User: The target is GrpE from Blochmanniella floridana.

Target sequence: MIDNNKHNQDINASSANTIKKDELSESACKIDSIIDPKDDQIIQLQIQLAQIKEHERNTILRLKAEIENIQRRNIQEIEKAHKFALDRFVSELLPVIDNLERTLGIIDRSNTTLSAIIEGIDLTLKSFLDTVYKFGVKSIHEIHIPFNPEIHQAISTMESEKYESNQVLTIVQKGYSLNGRLVRPAMVIVAKSKS

Starting minibinder: SEELIDEIFKLLLEGLDRLVKTRNLFKKKVKLKLIKISEEEAEEMLDDMSSAISGLIRIINDGADEVIEDKEKRRKIKEEVIKIIIEGEKQ

The predicted pose of the binder on its target:
Amino acid sequence: MIDNNKHNQDINASSANTIKKDELSESACKIDSIIDPKDDQIIQLQIQLAQIKEHERNTILRLKAEIENIQRRNIQEIEKAHKFALDRFVSELLPVIDNLERTLGIIDRSNTTLSAIIEGIDLTLKSFLDTVYKFGVKSIHEIHIPFNPEIHQAISTMESEKYESNQVLTIVQKGYSLNGRLVRPAMVIVAKSKS
Amino acid sequence: SEELIDEIFKLLLEGLDRLVKTRNLFKKKVKLKLIKISEEEAEEMLDDMSSAISGLIRIINDGADEVIEDKEKRRKIKEEVIKIIIEGEKQ
């Protein structure tokens, strides 16, 4: 008689447990083909293993997606860094372009004694301008248009009978934009009405 | 990209070489009185070309330090700048 009472160690429990154990042992053998405790444990372990494998698979798929997202963000950040470096490069090259254009502005182009000098500066300037234009730089140099404070900076005004007040008369220094962002405004002289 | 950066430095070095040669030819023609311009105009042109050359040297050297990770490649670019200046002075 040892059904469920391990703590009963008295003589009656031991003897009854012994006899019941023998009978239960025979009954358990007779029903082993129906439900074996080891078979139930195997089934439960197999269920747990399948659940762990599914969780692991789902975790791996989630991590693979996270890795792809991180890789995409890294590529985008590298592209942004290259764009910022290019912007700085273009901005620093603009004063060099300005100096070359100023040198050409001093020159009388009909002066044949300067032809080699003019050609050297023109080729250099063309090379630099072609390079910056390839990268999306656009010059701001149009005259006879309304003054636009988003792209122009007025340095002075001049009376004009020919043009309406607040129109760009002269470009003193070219402006530049890069991919739609203003790098440098055009420095302009603006028309002023007679009054 | 690294190919775009290489193209930029190649163009800057070629432009520097051409501009140094042009400035030095101009100095020679002024010294030999082979050009018809005022002394004041010659000084302005020389100042402008020299300022452009100095700016370009700075852009190349500082740009190489900033955007080129390969130490040997940076060294080669800076050596090319020096070579261009020295060869220009041999005139």

All structures and binding outcomes here are computed predictions, not assay measurements. What happens when the binder takes Phe9Ile, Arg18Trp and Ile37Thr?

Model: Predicted affinity decreases sharply, with no reliable binding mode. Of the original residues, only Arg18 has substantial contacts, against target Leu123 and Thr124. A rigid indole may fit poorly there, but the three effects cannot be separated. The starting sequence remains the working design.

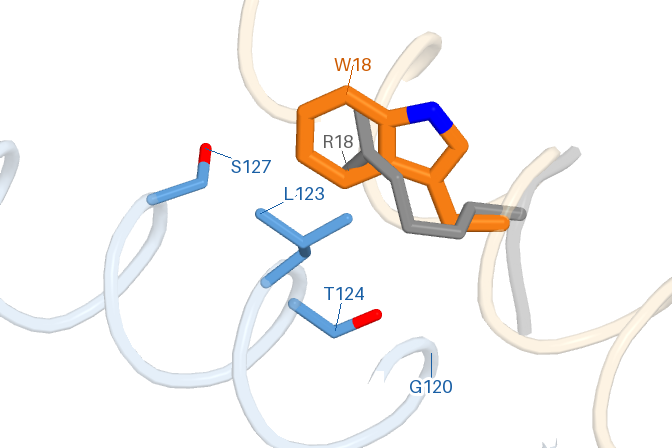
Arg18Trp near target Leu123 and Thr124, with the old side chain gray, the new one orange and target residues blue. These views use one predicted model apiece and draw its polar contacts as dashes; the text follows the consensus of the predictions, so the two can differ.

User: What about Thr22Val?

Model: This mutant is a poorer predicted binder and is dropped. Binder Thr22 rests against target Ile117 and Gly120, whereas the mutant cannot be placed with confidence. Valine merely swaps a hydroxyl for a methyl, and the contacts do not explain the loss.

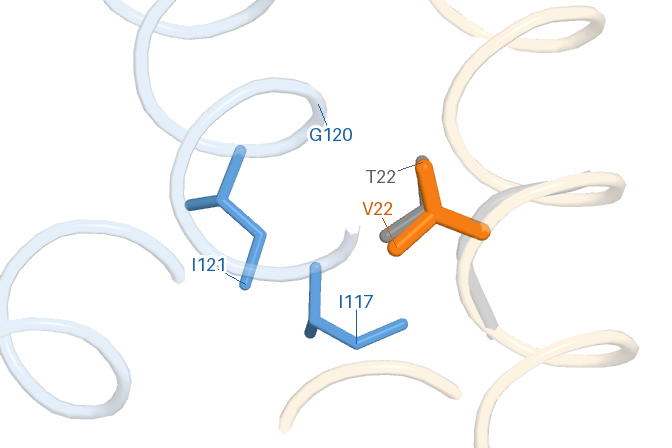
Thr22Val beside target Ile117, Gly120 and Ile121.

User: And Glu7Trp, Gly15Thr and Ile37Val?

Model: They are expected to reduce affinity greatly and are discarded. Binder Glu7 originally forms a salt bridge with target Lys134, while binder Gly15 grazes target Thr124 and Phe128. Adding a side chain at position 15 could crowd the helices, but the mutant gives no dependable structure to check.

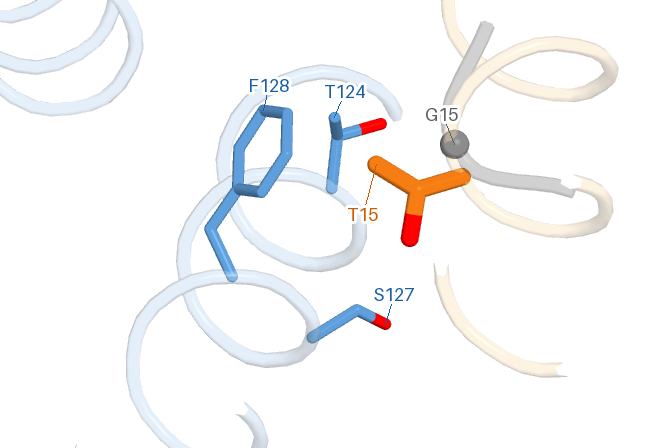
Gly15Thr facing target Thr124, Ser127 and Phe128.

User: How do Ser1Gly, Thr22Val and Asp48Ala fare?

Model: Predicted affinity is essentially unchanged, so the working design stays. Binder position 1 still brushes target His82, and position 48 trades a salt bridge with target Arg102 for packing against Thr103. Binder Val22 keeps threonine's contacts here, so valine can be accommodated in this combination.

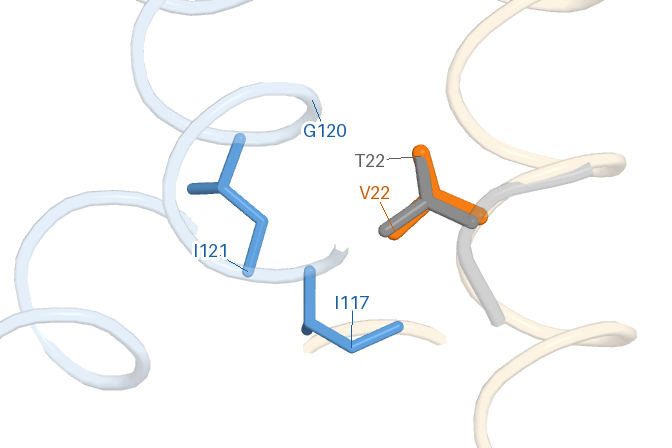
Thr22Val with target Ile117, Gly120 and Ile121.

User: What does Val67Phe do?

Model: Predicted affinity increases. Valine, on the binder's second helix, scarcely reaches target Ala85, while phenylalanine packs against it. The larger ring probably fills space beside the small alanine. Binder Asp48 and Leu56 also gain packing with target Arg102 and Val96, respectively. This becomes the working design.

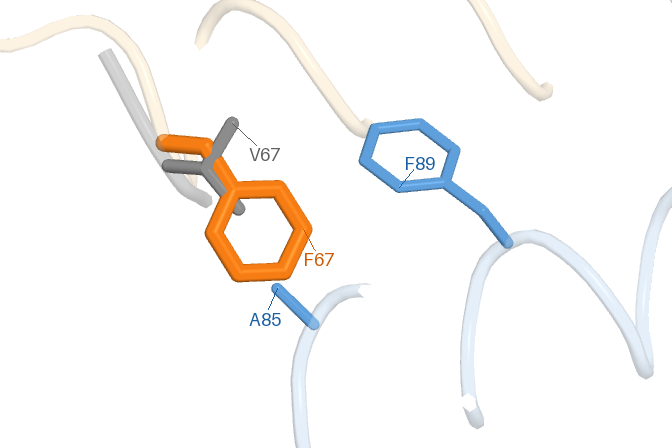
Val67Phe near target Ala85 and Phe89.

User: What about Phe67Thr?

Model: It is expected to reduce affinity, so phenylalanine stays. Threonine only skims target Ala85, suggesting that a short, polar side chain cannot replace the ring. Elsewhere the binder gains contact with target His82 but loses its salt bridge to Lys134.

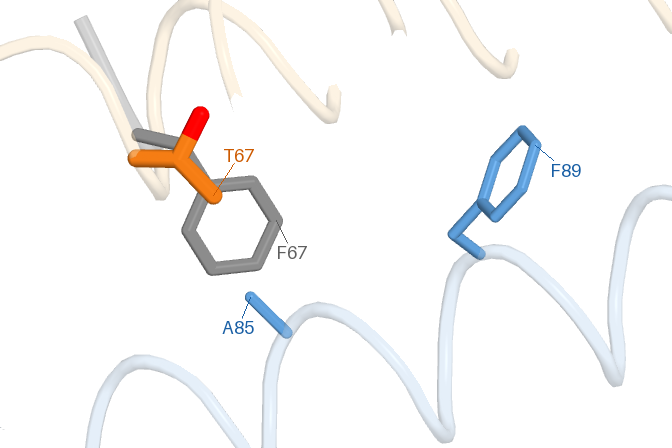
Phe67Thr near target Ala85 and Phe89.

User: And Glu41Trp?

Model: The mutant is a far poorer predicted binder and is set aside. Binder Glu41 lies against target Ile106, presumably through its methylene groups. With tryptophan, no convincing complex emerges. A hydrophobic neighbor does not guarantee room for a large ring, and bulk may be the problem.

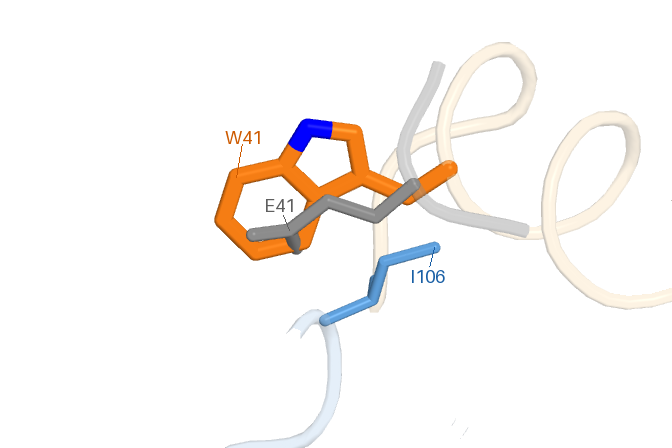
Glu41Trp beside target Ile106.

User: How does Ile59Leu compare?

Model: Predicted affinity holds about level, and isoleucine is retained. Both isomers sit against target Glu92 and Leu93, so this spot seems to tolerate either branching pattern, although some contacts shift elsewhere.

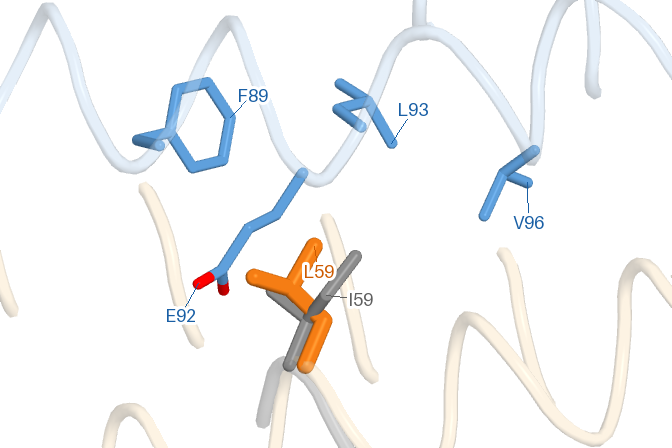
Ile59Leu among target Phe89, Glu92, Leu93 and Val96.

User: What happens with Phe67Tyr?

Model: Predicted affinity decreases, and the working design keeps phenylalanine. Tyrosine still meets target Ala85, but binder Asp48 loses packing with target Arg102, and binder Arg58 loses its salt bridge to target Glu92. The added hydroxyl may be costly to bury or may nudge the helix.

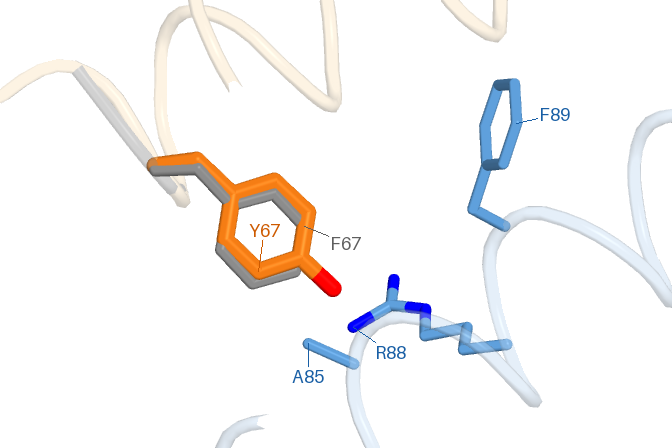
Phe67Tyr near target Ala85, Arg88 and Phe89.

User: What about Asp48Asn, Ser51Glu and Glu66Asp?

Model: Together they are expected to enhance affinity greatly, and all three enter the working design. Along the binder's second helix, Asn48 gives up the salt bridge to target Arg102 and keeps only glancing contacts. Glu51 packs against target Asn99, which serine hardly reached. Asp66 preserves the salt bridge to target Arg88 and adds packing there. Binder Glu44 also gains contact with target Ile106, while binder Arg58 loses its salt bridge. Better-matched side-chain lengths at 51 and 66 may outweigh the losses, but no single mutation can be credited.

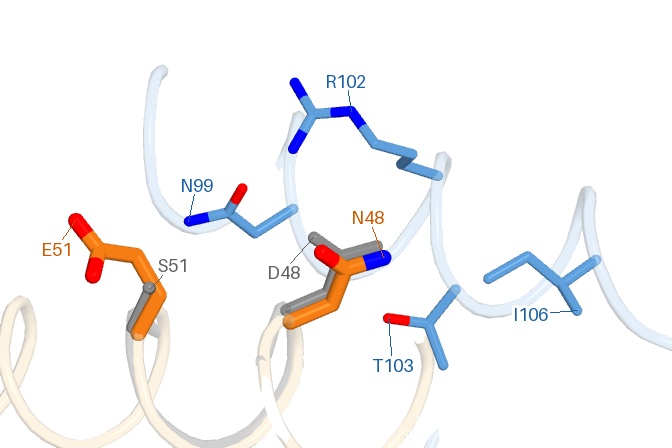
Asp48Asn and Ser51Glu opposite target Asn99, Arg102, Thr103 and Ile106.

User: What does Phe67Val do in this background?

Model: The reversion makes a poorer predicted binder and is not kept. Binder Phe67 now leans on target Ala85 and Arg88, whereas valine makes only faint contact with Ala85. Binder Glu51 also loses its packing with target Asn99. Again, the ring's reach appears to matter.

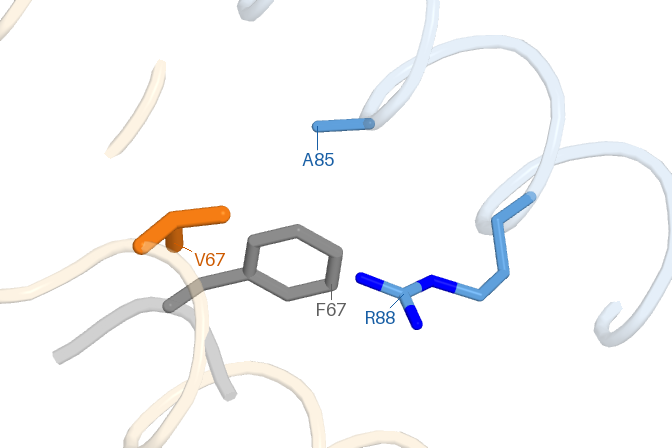
Phe67Val beside target Ala85 and Arg88.

User: And Phe26Leu, Met45Trp and Leu56Lys?

Model: Predicted affinity decreases steeply, leaving the working design unchanged. All three original residues make hydrophobic contacts: Phe26 with target Leu114 and Ile117, Met45 with target Thr103, Ile106 and Ile107, and Leu56 with target Val96 and Phe128. The mutant's placement is uncertain. A cavity, crowding or a buried charge could each contribute.

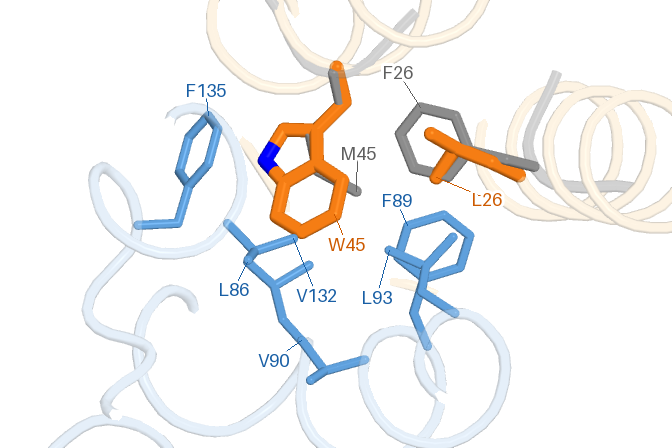
Met45Trp and Phe26Leu, with the old binder laid onto the new pose, near target Leu86, Phe89, Leu93 and Phe135.

User: How about Thr22Val, Ile35Ser and Glu44Thr?

Model: This combination is expected to reduce affinity and is not adopted. Binder Val22 and Thr44 keep their predecessors' partners. In the binder's loop, Ser35 loses isoleucine's packing against target Leu114 and takes over from binder Lys36 in making backbone hydrogen bonds to target Asn111 and Thr113. Binder Met49 also loses contact with target Ile121. Reduced hydrophobic packing is a plausible cause, despite some new contacts elsewhere.

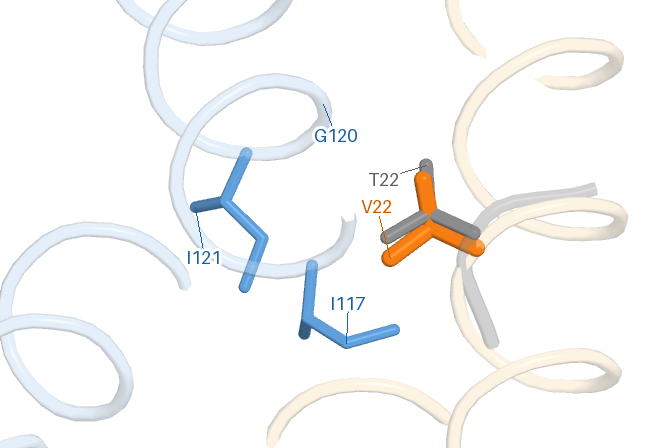
Thr22Val next to target Ile117, Gly120 and Ile121.

User: What does Glu7Ile do?

Model: Predicted affinity increases slightly, and the mutation joins the working design. Glutamate pairs with target Lys134 and packs against Phe135, while isoleucine only grazes Phe135. Binder Arg18 gains contact with target Gly120, but the contacts do not clearly explain the small benefit.

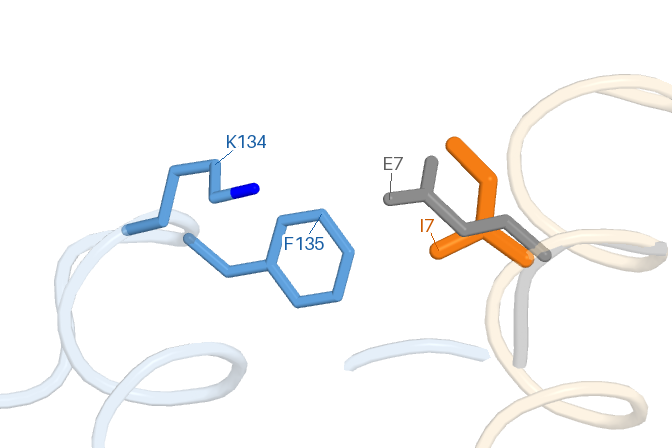
Glu7Ile near target Lys134 and Phe135.

User: Which design comes out best overall?

Model: The one carrying Glu7Ile, Asp48Asn, Ser51Glu, Glu66Asp and Val67Phe. It is a far better predicted binder than the start, with a confidently modelled interface.

Final sequence: SEELIDIIFKLLLEGLDRLVKTRNLFKKKVKLKLIKISEEEAEEMLDNMSEAISGLIRIINDGADDFIEDKEKRRKIKEEVIKIIIEGEKQ

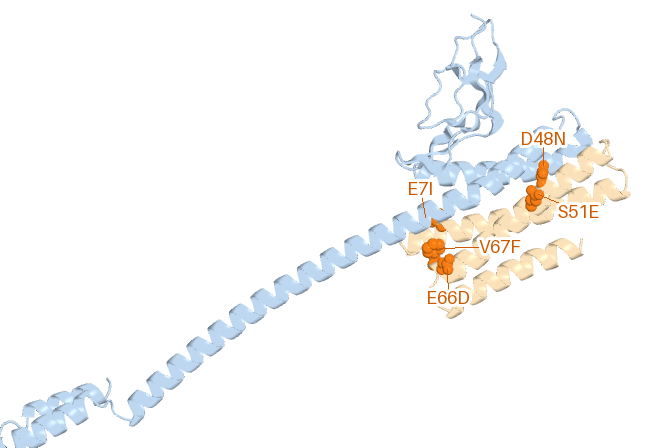
The final complex, with the target pale blue, the binder pale orange and side chains that differ from the start as orange spheres.

User: What does this target want from a binder?

Model: The predictions favor a long, largely hydrophobic face across two helices. On the first, binder Leu4, Ile8, Leu11 and Leu12 cover the region around target Phe89 and Phe135, while binder Arg18, Leu19, Thr22, Leu25 and Phe26 extend the interface toward target Ile117. The loop supplies Ile35 against target Leu114, plus backbone hydrogen bonds. On the second helix, binder Met45, Met49, Leu56 and Ile59 provide nonpolar packing.

The clearest preference is for phenylalanine at binder position 67, against target Ala85, over valine, threonine or tyrosine. Binder Asn48, Glu51 and Asp66 are favored as a set, with Asp66 pairing with target Arg88, whereas salt bridges to target Arg102 and Lys134 appear dispensable.

The predictions argue against tryptophan at binder position 41. More tentatively, because these mutations come in groups, they disfavor added bulk at 15, 18 or 45, smaller side chains at 26 or 35, and a charge at 56.